Interviewer: The target is a rhodanese domain-containing protein from Chloroflexota: MANNYDDDVLPYETIGTDDAKRMVEGGTRIIDVRTTDEWNYGHIAEASLVPIQGIYTFGKALQEQNLPLDEDVIFVCGSGQRSATASEIASLLGFKKVYNLARGMNGWVNRGYPIER

The starting antibody Fv is: VH: EVQLLESGGGLVQPGGSLRLSCAASGFKFSKSLMSWVRQAPGKGLEWVSSIRPGLGLKYYADSVKGRFTISRDNSKNTLYLQMNSLRAEDTAVYYCARQKPLPGGSAYYLGVWGQGTTVTVSS VL: QAVLTQPASLSASPGASASLTCTLRSGINVRYYAIYWYQQKPGSPPQYLLRYNSDSDKQQGSGVPSRFSGSKDASANAGILLISGLQSEDEADYYCMIIYVGSMVFGGGTKLTVL

The predicted pose of the binder on its target:
């Protein structure tokens, strides 16, 4: 269950697995915020790994990726919880449109979508 | 009418403590991302701390980490800044500010500011 | 070194234009940062003016006249606040800000004098 931390506007949009698949096929950037071990076990081929290890350190790590703020971005983790935090941090950094993948990699694998090692 | 009113400033010795308050009205305080920004005499603006609604995740500038604590009381529509181990360089006007979301997007800006409360740290 | 650098002062005549610069430190590329601008008049708190990231990603503050506009100069690694048709009420301190390393970082401010 997603929590709303904003009084007027949700700072990110939560999307389902099928929507994420279409968006990634369309070239939308996707960032995996899991640990390196989780990534090595299997990940979305198009994803970039930026682990979330802490709120302050994640913001710095994300900005060091030198990503355009006016491009859409999807965050993914295992279940959608860590990536919700990442999505909030990205919104505070000024990303125009931020998406959180509900159910994360669990949902992706359950749908039988491709993974890479 | 949206209003933010800071209080609790004053003269304090180095190593002392003060608690600043910011009374909020005219908006849904419990749903708002709130910040403290300070301005030393004759100097520019320096962000101090922010607190998110809900779970209340807290962010601090490196210059105040471990000494300052931001908090909120949604039942009183009040934002707080507990300042401990005060130093001369903490002397400033402290502004309470509400971060507002940009239309149609995820980014925020400091859209509403209070009048400020003055903290002077001097022996 | 300072993340954002602004000239300390700038003077311009009524009716003229003022171009206020906000230069990012070497190694921080202005292309990847939205530039926020705030105005502060003596004895008053700051007020939000506008944000500029790109022509398709910008926002004017409520009630801020259209003679205030933002841009970027990539060759100078700088954000720009342009104030055209200067009026005496535009005399103020102007601060730029970016979100950097999880923090709001302000420039040192430019005092604009309208003579």
């Amino acid at each position: 269950m997603a929590n709303n931390y904003d009084d007027d506007v949700l700072p990110y949009e939560t999307i389902g697995t099928d929507d994420a698949k279409r968006m990634v096929e369309g070239g939308t950037r996707i960032i995996d915020v899991r640990t390196t071990d989780e990534w090595n076990y299997g990940h979305i081929a198009e994803a970039s790994l930026v682990p979330i290890q802490g709120i302050y350190t994640f913001g710095k790590a994300l900005q060091e990726q030198n990503l355009p703020l006016d491009e859409d971005v999807i965050f993914v983790c295992g279940s959608g919880q860590r990536s919700a935090t990442a999505s909030e941090i990205a919104s505070l950094l000024g990303f125009k449109k931020v998406y959180n993948l509900a159910r994360g990699m669990n949902g992706w694998v359950n749908r039988g979508y491709p993974i890479e090692r | 009418e949206v209003q933010l009113l800071e209080s609790g400033g004053g003269l304090v010795q180095p190593g002392g403590s003060l608690r600043l308050s910011c009374a909020a009205s005219g908006f849904k305080f419990s749903k708002s991302l709130m910040s403290w920004v300070r301005q030393a005499p004759g100097k520019g603006l320096e962000w101090v701390s922010s607190i998110r609604p809900g779970l209340g995740l807290k962010y601090y500038a490196d210059s105040v980490k471990g000494r300052f604590t931001i908090s909120r009381d949604n039942s009183k529509n009040t934002l707080y800044l507990q300042m401990n181990s005060l130093r001369a360089e903490d002397t400033a006007v402290y502004y309470c500010a509400r971060q507002k979301p940009l239309p149609g997007g995820s980014a925020y800006y400091l859209g509403v500011w209070g009048q400020g409360t003055t903290v002077t740290v001097s022996s | 070194q300072a993340v954002l650098t602004q000239p300390a002062s700038l003077s311009a005549s009524p009716g003229a234009s003022a171009s206020l610069t906000c230069t990012l430190r070497s190694g921080i590329n202005v292309r990847y940062y939205a530039i926020y601008w705030y105005q502060q008049k003596p004895g008053s708190p700051p007020q939000y003016l506008l944000r500029y990231n790109s022509d398709s990603d910008k926002q004017q503050g409520s009630g801020v006249p259209s003679r205030f506009s933002g841009s970027k100069d990539a060759s100078a690694n700088a954000g720009i606040l342009l104030i055209s048709g200067l009026q005496s009420e535009d005399e103020a301190d102007y601060y730029c800000m970016i979100i950097y390393v999880g923090s709001m970082v302000f420039g040192g401010g430019t005092k604009l004098t309208v003579l």

Designer: All structures and binding outcomes here are computed, not measured.

Interviewer: The first step is light Y33W, numbering sequentially along each chain. Does it hurt or help binding?

Designer: It is predicted to hurt badly. Light Y33, in CDR-L1, only grazes target Q63 and L69, and with tryptophan the complex cannot be modelled reliably. The larger ring may not fit, but that is an inference. Tyrosine stays.

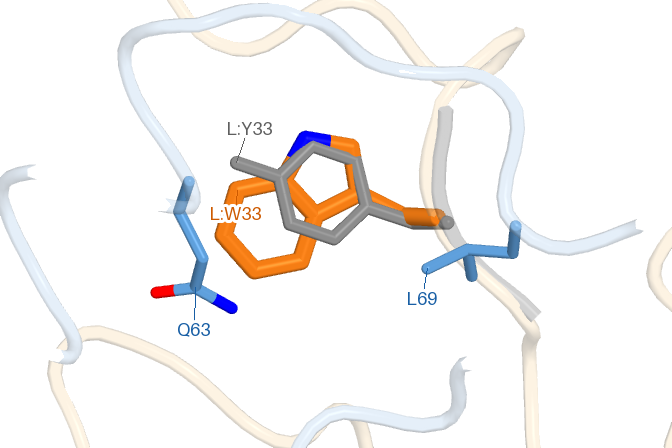
Light Y33W is shown with the old side chain gray, the new one orange, and target Q63 and L69 blue. Only one of the repeated predictions is pictured each time, with dashes for its possible hydrogen bonds; the text goes by what most predictions agree on, which may be fewer bonds.

Interviewer: Would light R31G be a gain or a loss?

Designer: A predicted loss, so it is dropped. This CDR-L1 arginine has no stable contact with the target, and the glycine variant's placement is uncertain, so contacts don't explain the result. Glycine might make the loop too flexible.

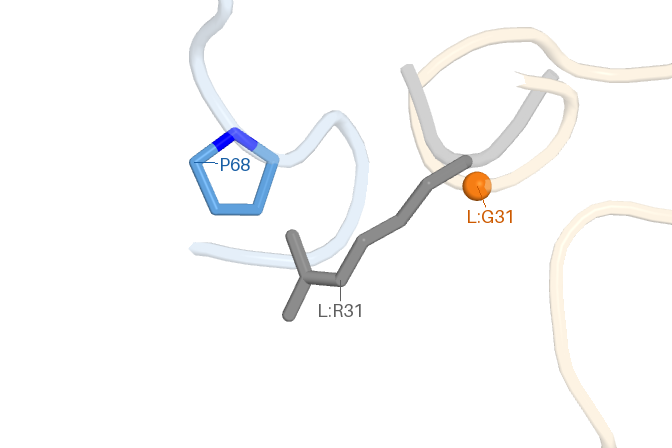
Light R31G is shown with target P68.

Interviewer: Is binding preserved, improved or reduced following heavy P101R?

Designer: Greatly improved, in the prediction. The CDR-H3 proline rests against target V9. Arginine keeps that contact, reaches target P11, and hydrogen-bonds to the backbone of target V9 and L10. Proline has no hydrogen-bond donor, whereas arginine carries donors on a long arm, which probably suits this stretch of backbone.

Elsewhere, heavy K28 replaces heavy R98 in a salt bridge with target D8, and heavy S106 gains a hydrogen bond to the backbone of target V98. This variant becomes the current lead.

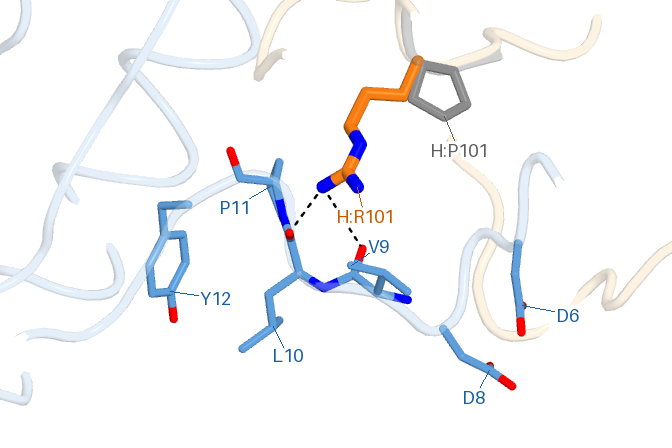
Heavy P101R is shown with target D6, D8, V9, L10, P11 and Y12.

Interviewer: Does heavy K31Y hurt or help that lead?

Designer: Neither, by the prediction. The CDR-H1 lysine lies against target D7 and D8. Tyrosine finds no lasting partner, and the salt bridge from heavy K28 to target D8 also goes. Those contacts seem dispensable, but the current lead keeps its lysine.

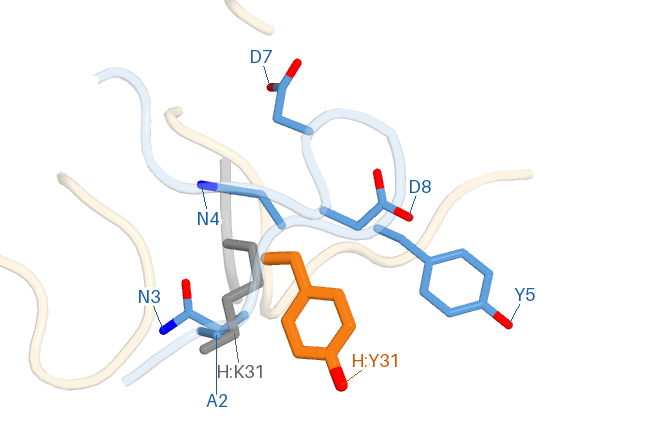
Heavy K31Y is shown with target A2, N3, N4, Y5, D7 and D8.

Interviewer: Would heavy G105K be a gain or a loss?

Designer: Neither one is predicted. This CDR-H3 glycine only brushes target K96, while lysine packs against it. Bringing like charges together may cancel the benefit of packing. The substitution is not kept.

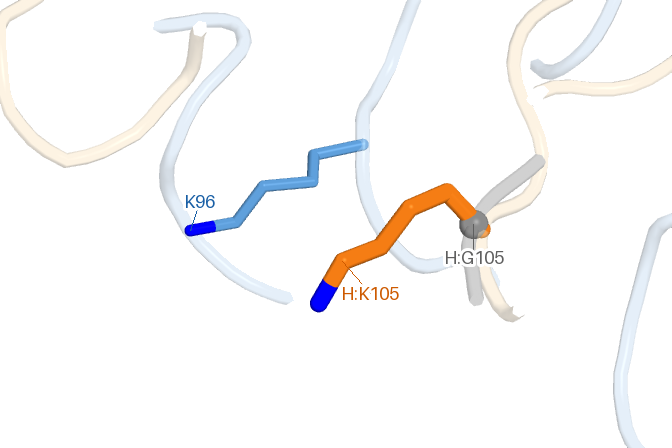
Heavy G105K is shown with target K96.

Interviewer: After heavy R98K, is binding preserved, improved or reduced?

Designer: Predicted binding is preserved. In the current lead, this arginine at the base of CDR-H3 forms a salt bridge with target D7, and lysine does the same. Either positive side chain appears to serve, and arginine stays.

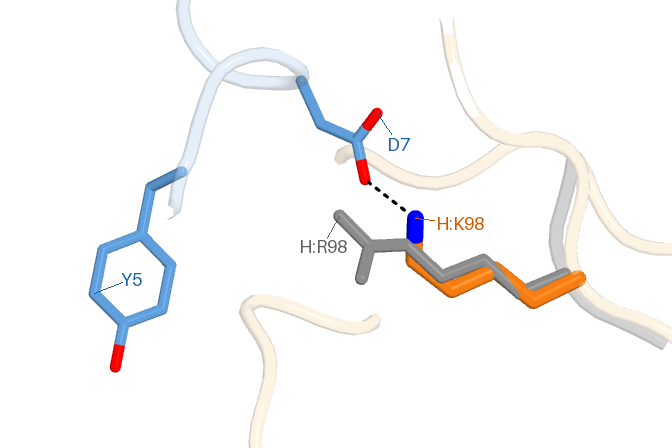
Heavy R98K is shown with target Y5 and D7.

Interviewer: Say whether heavy A107I hurts or helps.

Designer: It hurts computed binding and is set aside. The CDR-H3 alanine sits against target G94, but the larger isoleucine merely skims target G94, F95 and K96. Next door, heavy S106 trades hydrogen bonds to the target backbone at P11 and V98 for ones at F95 and K96, and its packing moves from V98 to P11. A methyl group probably allows a close approach that a branched side chain obstructs.

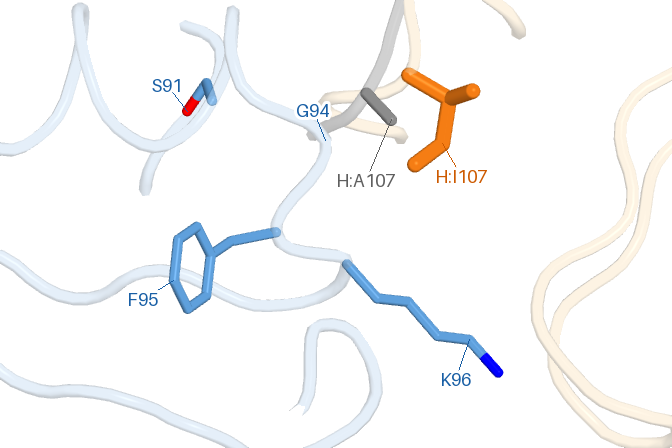
Heavy A107I is shown with target S91, G94, F95 and K96.

Interviewer: Is heavy G105H a gain or a loss?

Designer: A predicted gain, and it joins the current lead. Histidine packs against target K96, which glycine hardly reaches. Heavy S106 gains a hydrogen bond to that residue's backbone while letting go of target V98, and heavy Y108 loses its packing with target S91.

Lysine also packs here without benefit, so contact alone is not the explanation. A flat, mostly uncharged ring may be a better neighbour for the target's lysine.

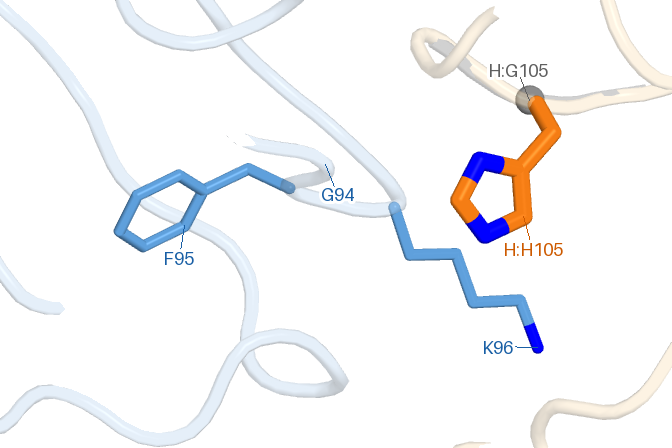
Heavy G105H is shown with target G94, F95 and K96.

Interviewer: Does light N53R leave binding preserved, improved or reduced?

Designer: Sharply reduced, according to the prediction. The CDR-L2 asparagine rests on target L69, and the arginine variant gives no trustworthy arrangement to inspect. A long, charged side chain may fit poorly beside that leucine, even with target D70 nearby. Asparagine stays.

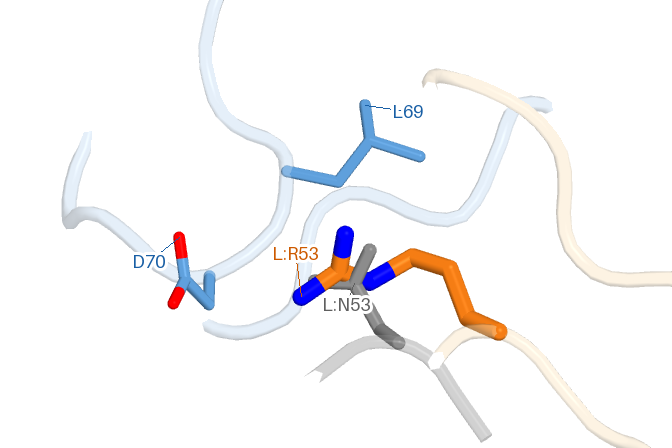
Light N53R is shown with target L69 and D70.

Interviewer: The next step is light G102V. Does it hurt or help?

Designer: It is predicted to help. Glycine in CDR-L3 makes only glancing contact with target Q63 and L93, whereas valine settles against target I55 and Y56. Target Y56 also gains a hydrogen bond with the backbone of heavy Y60 and packing from heavy K65, both framework residues.

Heavy S32 loses a hydrogen bond to target D7, and heavy R52 comes away from target L92, but covering the hydrophobic patch plausibly outweighs that. Valine is carried forward.

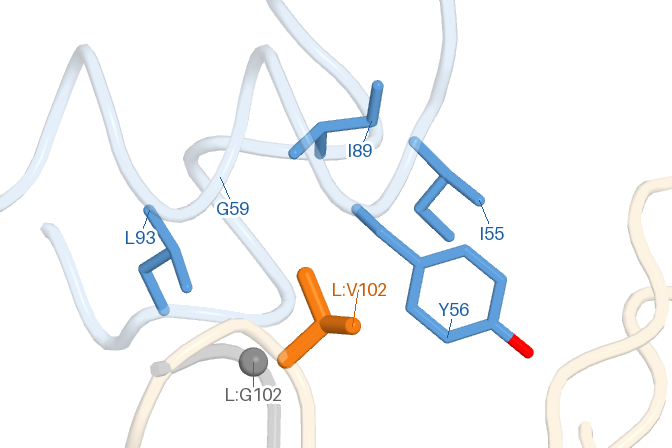
Light G102V is shown with target I55, Y56, G59, I89 and L93.

Interviewer: Would light Y33F be a gain or a loss?

Designer: Neither one, as modelled. In the current lead the tyrosine packs against target Q63, and so does phenylalanine. The hydroxyl looks unnecessary, and the earlier tryptophan result suggests ring size matters more. Tyrosine is retained.

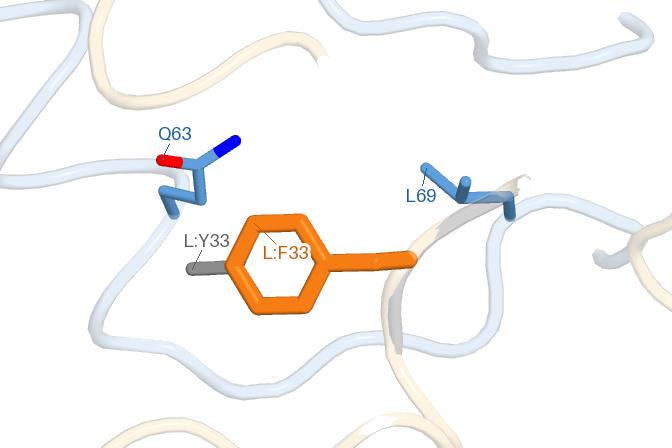
Light Y33F is shown with target Q63 and L69.

Interviewer: Is binding preserved, improved or reduced following heavy R101N?

Designer: Predicted binding is reduced. Arginine hydrogen-bonds to the backbone of target V9 and L10, lies against target P11, and bonds to target D7 through its own backbone. Asparagine only grazes target D7, V9 and P11.

Heavy S106 also exchanges hydrogen bonds to the target backbone at P11 and K96 for bonding at F95. New packing of heavy L55 on target T85 and heavy K100 on target D7 does not compensate. Asparagine can donate hydrogen bonds but is probably too short, so arginine stays.

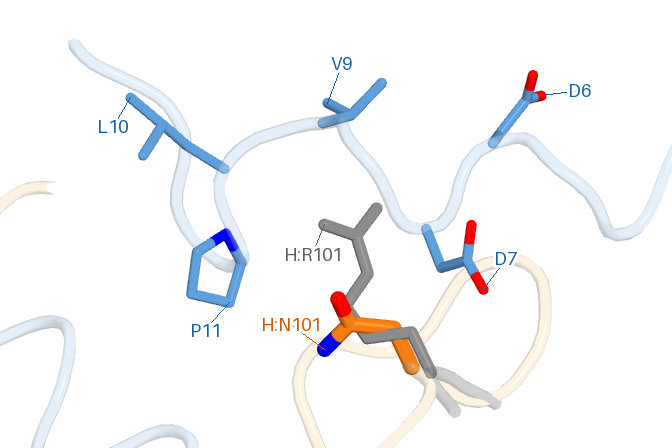
Heavy R101N is shown with target D6, D7, V9, L10 and P11.

Interviewer: Does light V101S hurt or help?

Designer: Neither, in the prediction. This CDR-L3 valine packs against target Y56 and K60, and its backbone hydrogen-bonds to target Q63. Serine keeps the K60 and Q63 contacts, but replaces packing on Y56 with a hydrogen bond to its backbone. That looks like an even trade, and valine remains.

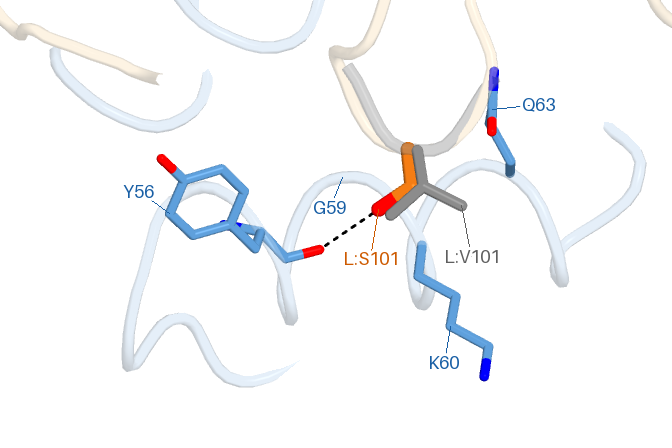
Light V101S is shown with target Y56, G59, K60 and Q63.

Interviewer: Would heavy K100F be a gain or a loss?

Designer: Neither is expected. The CDR-H3 lysine scarcely meets target D7, while phenylalanine leans on target Y5. The contacts don't explain why that packing brings no advantage. The current lead is unchanged.

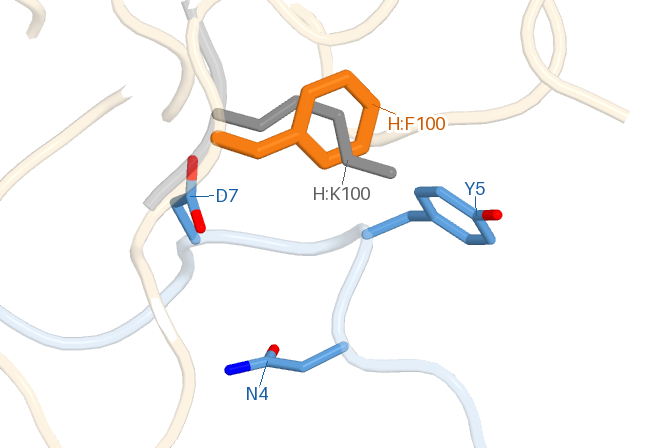
Heavy K100F is shown with target N4, Y5 and D7.

Interviewer: With heavy K100S, is binding preserved, improved or reduced?

Designer: Preserved, as computed. Serine gives up lysine's faint contact with target D7 and makes no persistent one of its own. Charged, aromatic and small side chains fare alike, suggesting this position contributes little. Lysine stays.

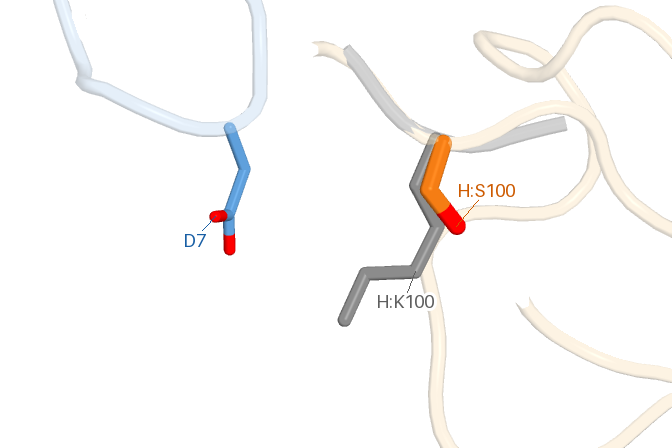
Heavy K100S is shown with target D7.

Interviewer: Which design ranks best overall?

Designer: The one with heavy P101R, heavy G105H and light G102V. It is predicted to bind far better than the start, with a confidently modelled interface: VH: EVQLLESGGGLVQPGGSLRLSCAASGFKFSKSLMSWVRQAPGKGLEWVSSIRPGLGLKYYADSVKGRFTISRDNSKNTLYLQMNSLRAEDTAVYYCARQKRLPGHSAYYLGVWGQGTTVTVSS VL: QAVLTQPASLSASPGASASLTCTLRSGINVRYYAIYWYQQKPGSPPQYLLRYNSDSDKQQGSGVPSRFSGSKDASANAGILLISGLQSEDEADYYCMIIYVVSMVFGGGTKLTVL

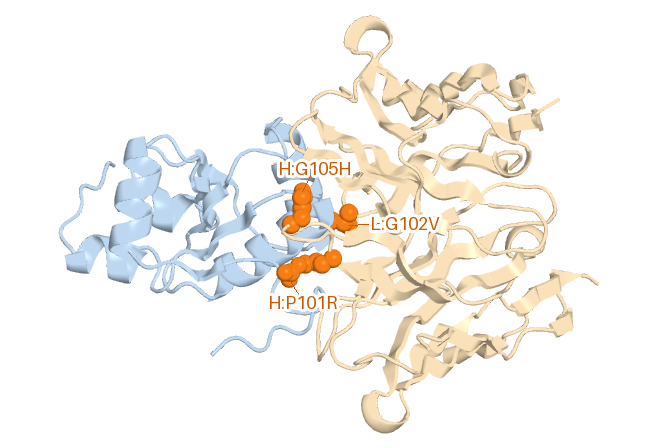
The final complex is shown with the target pale blue, the binder pale orange, and side chains that differ from the start as orange spheres.

Interviewer: What does this target want from a binder?

Designer: The predictions favor a long hydrogen-bond donor, arginine, at heavy 101 to reach the backbone of target V9 and L10. They favor histidine over glycine or lysine at heavy 105, beside target K96, and a compact hydrophobic side chain at light 102, against target I55 and Y56.

Around these, heavy 98 pairs with target D7 as either arginine or lysine, and light 33 meets target Q63 as tyrosine or phenylalanine. Heavy R52 forms a salt bridge with target E88, heavy S106 bonds to the target backbone, and heavy Y59 and Y108 cover target L92, though no substitution tests them. Heavy 31, heavy 100 and light 101 tolerate the changes tried.

The predictions disfavor proline or asparagine at heavy 101, branched bulk at heavy 107 where alanine meets target G94, and glycine at light 31. They weigh especially heavily against tryptophan at light 33 and arginine at light 53, both near target L69.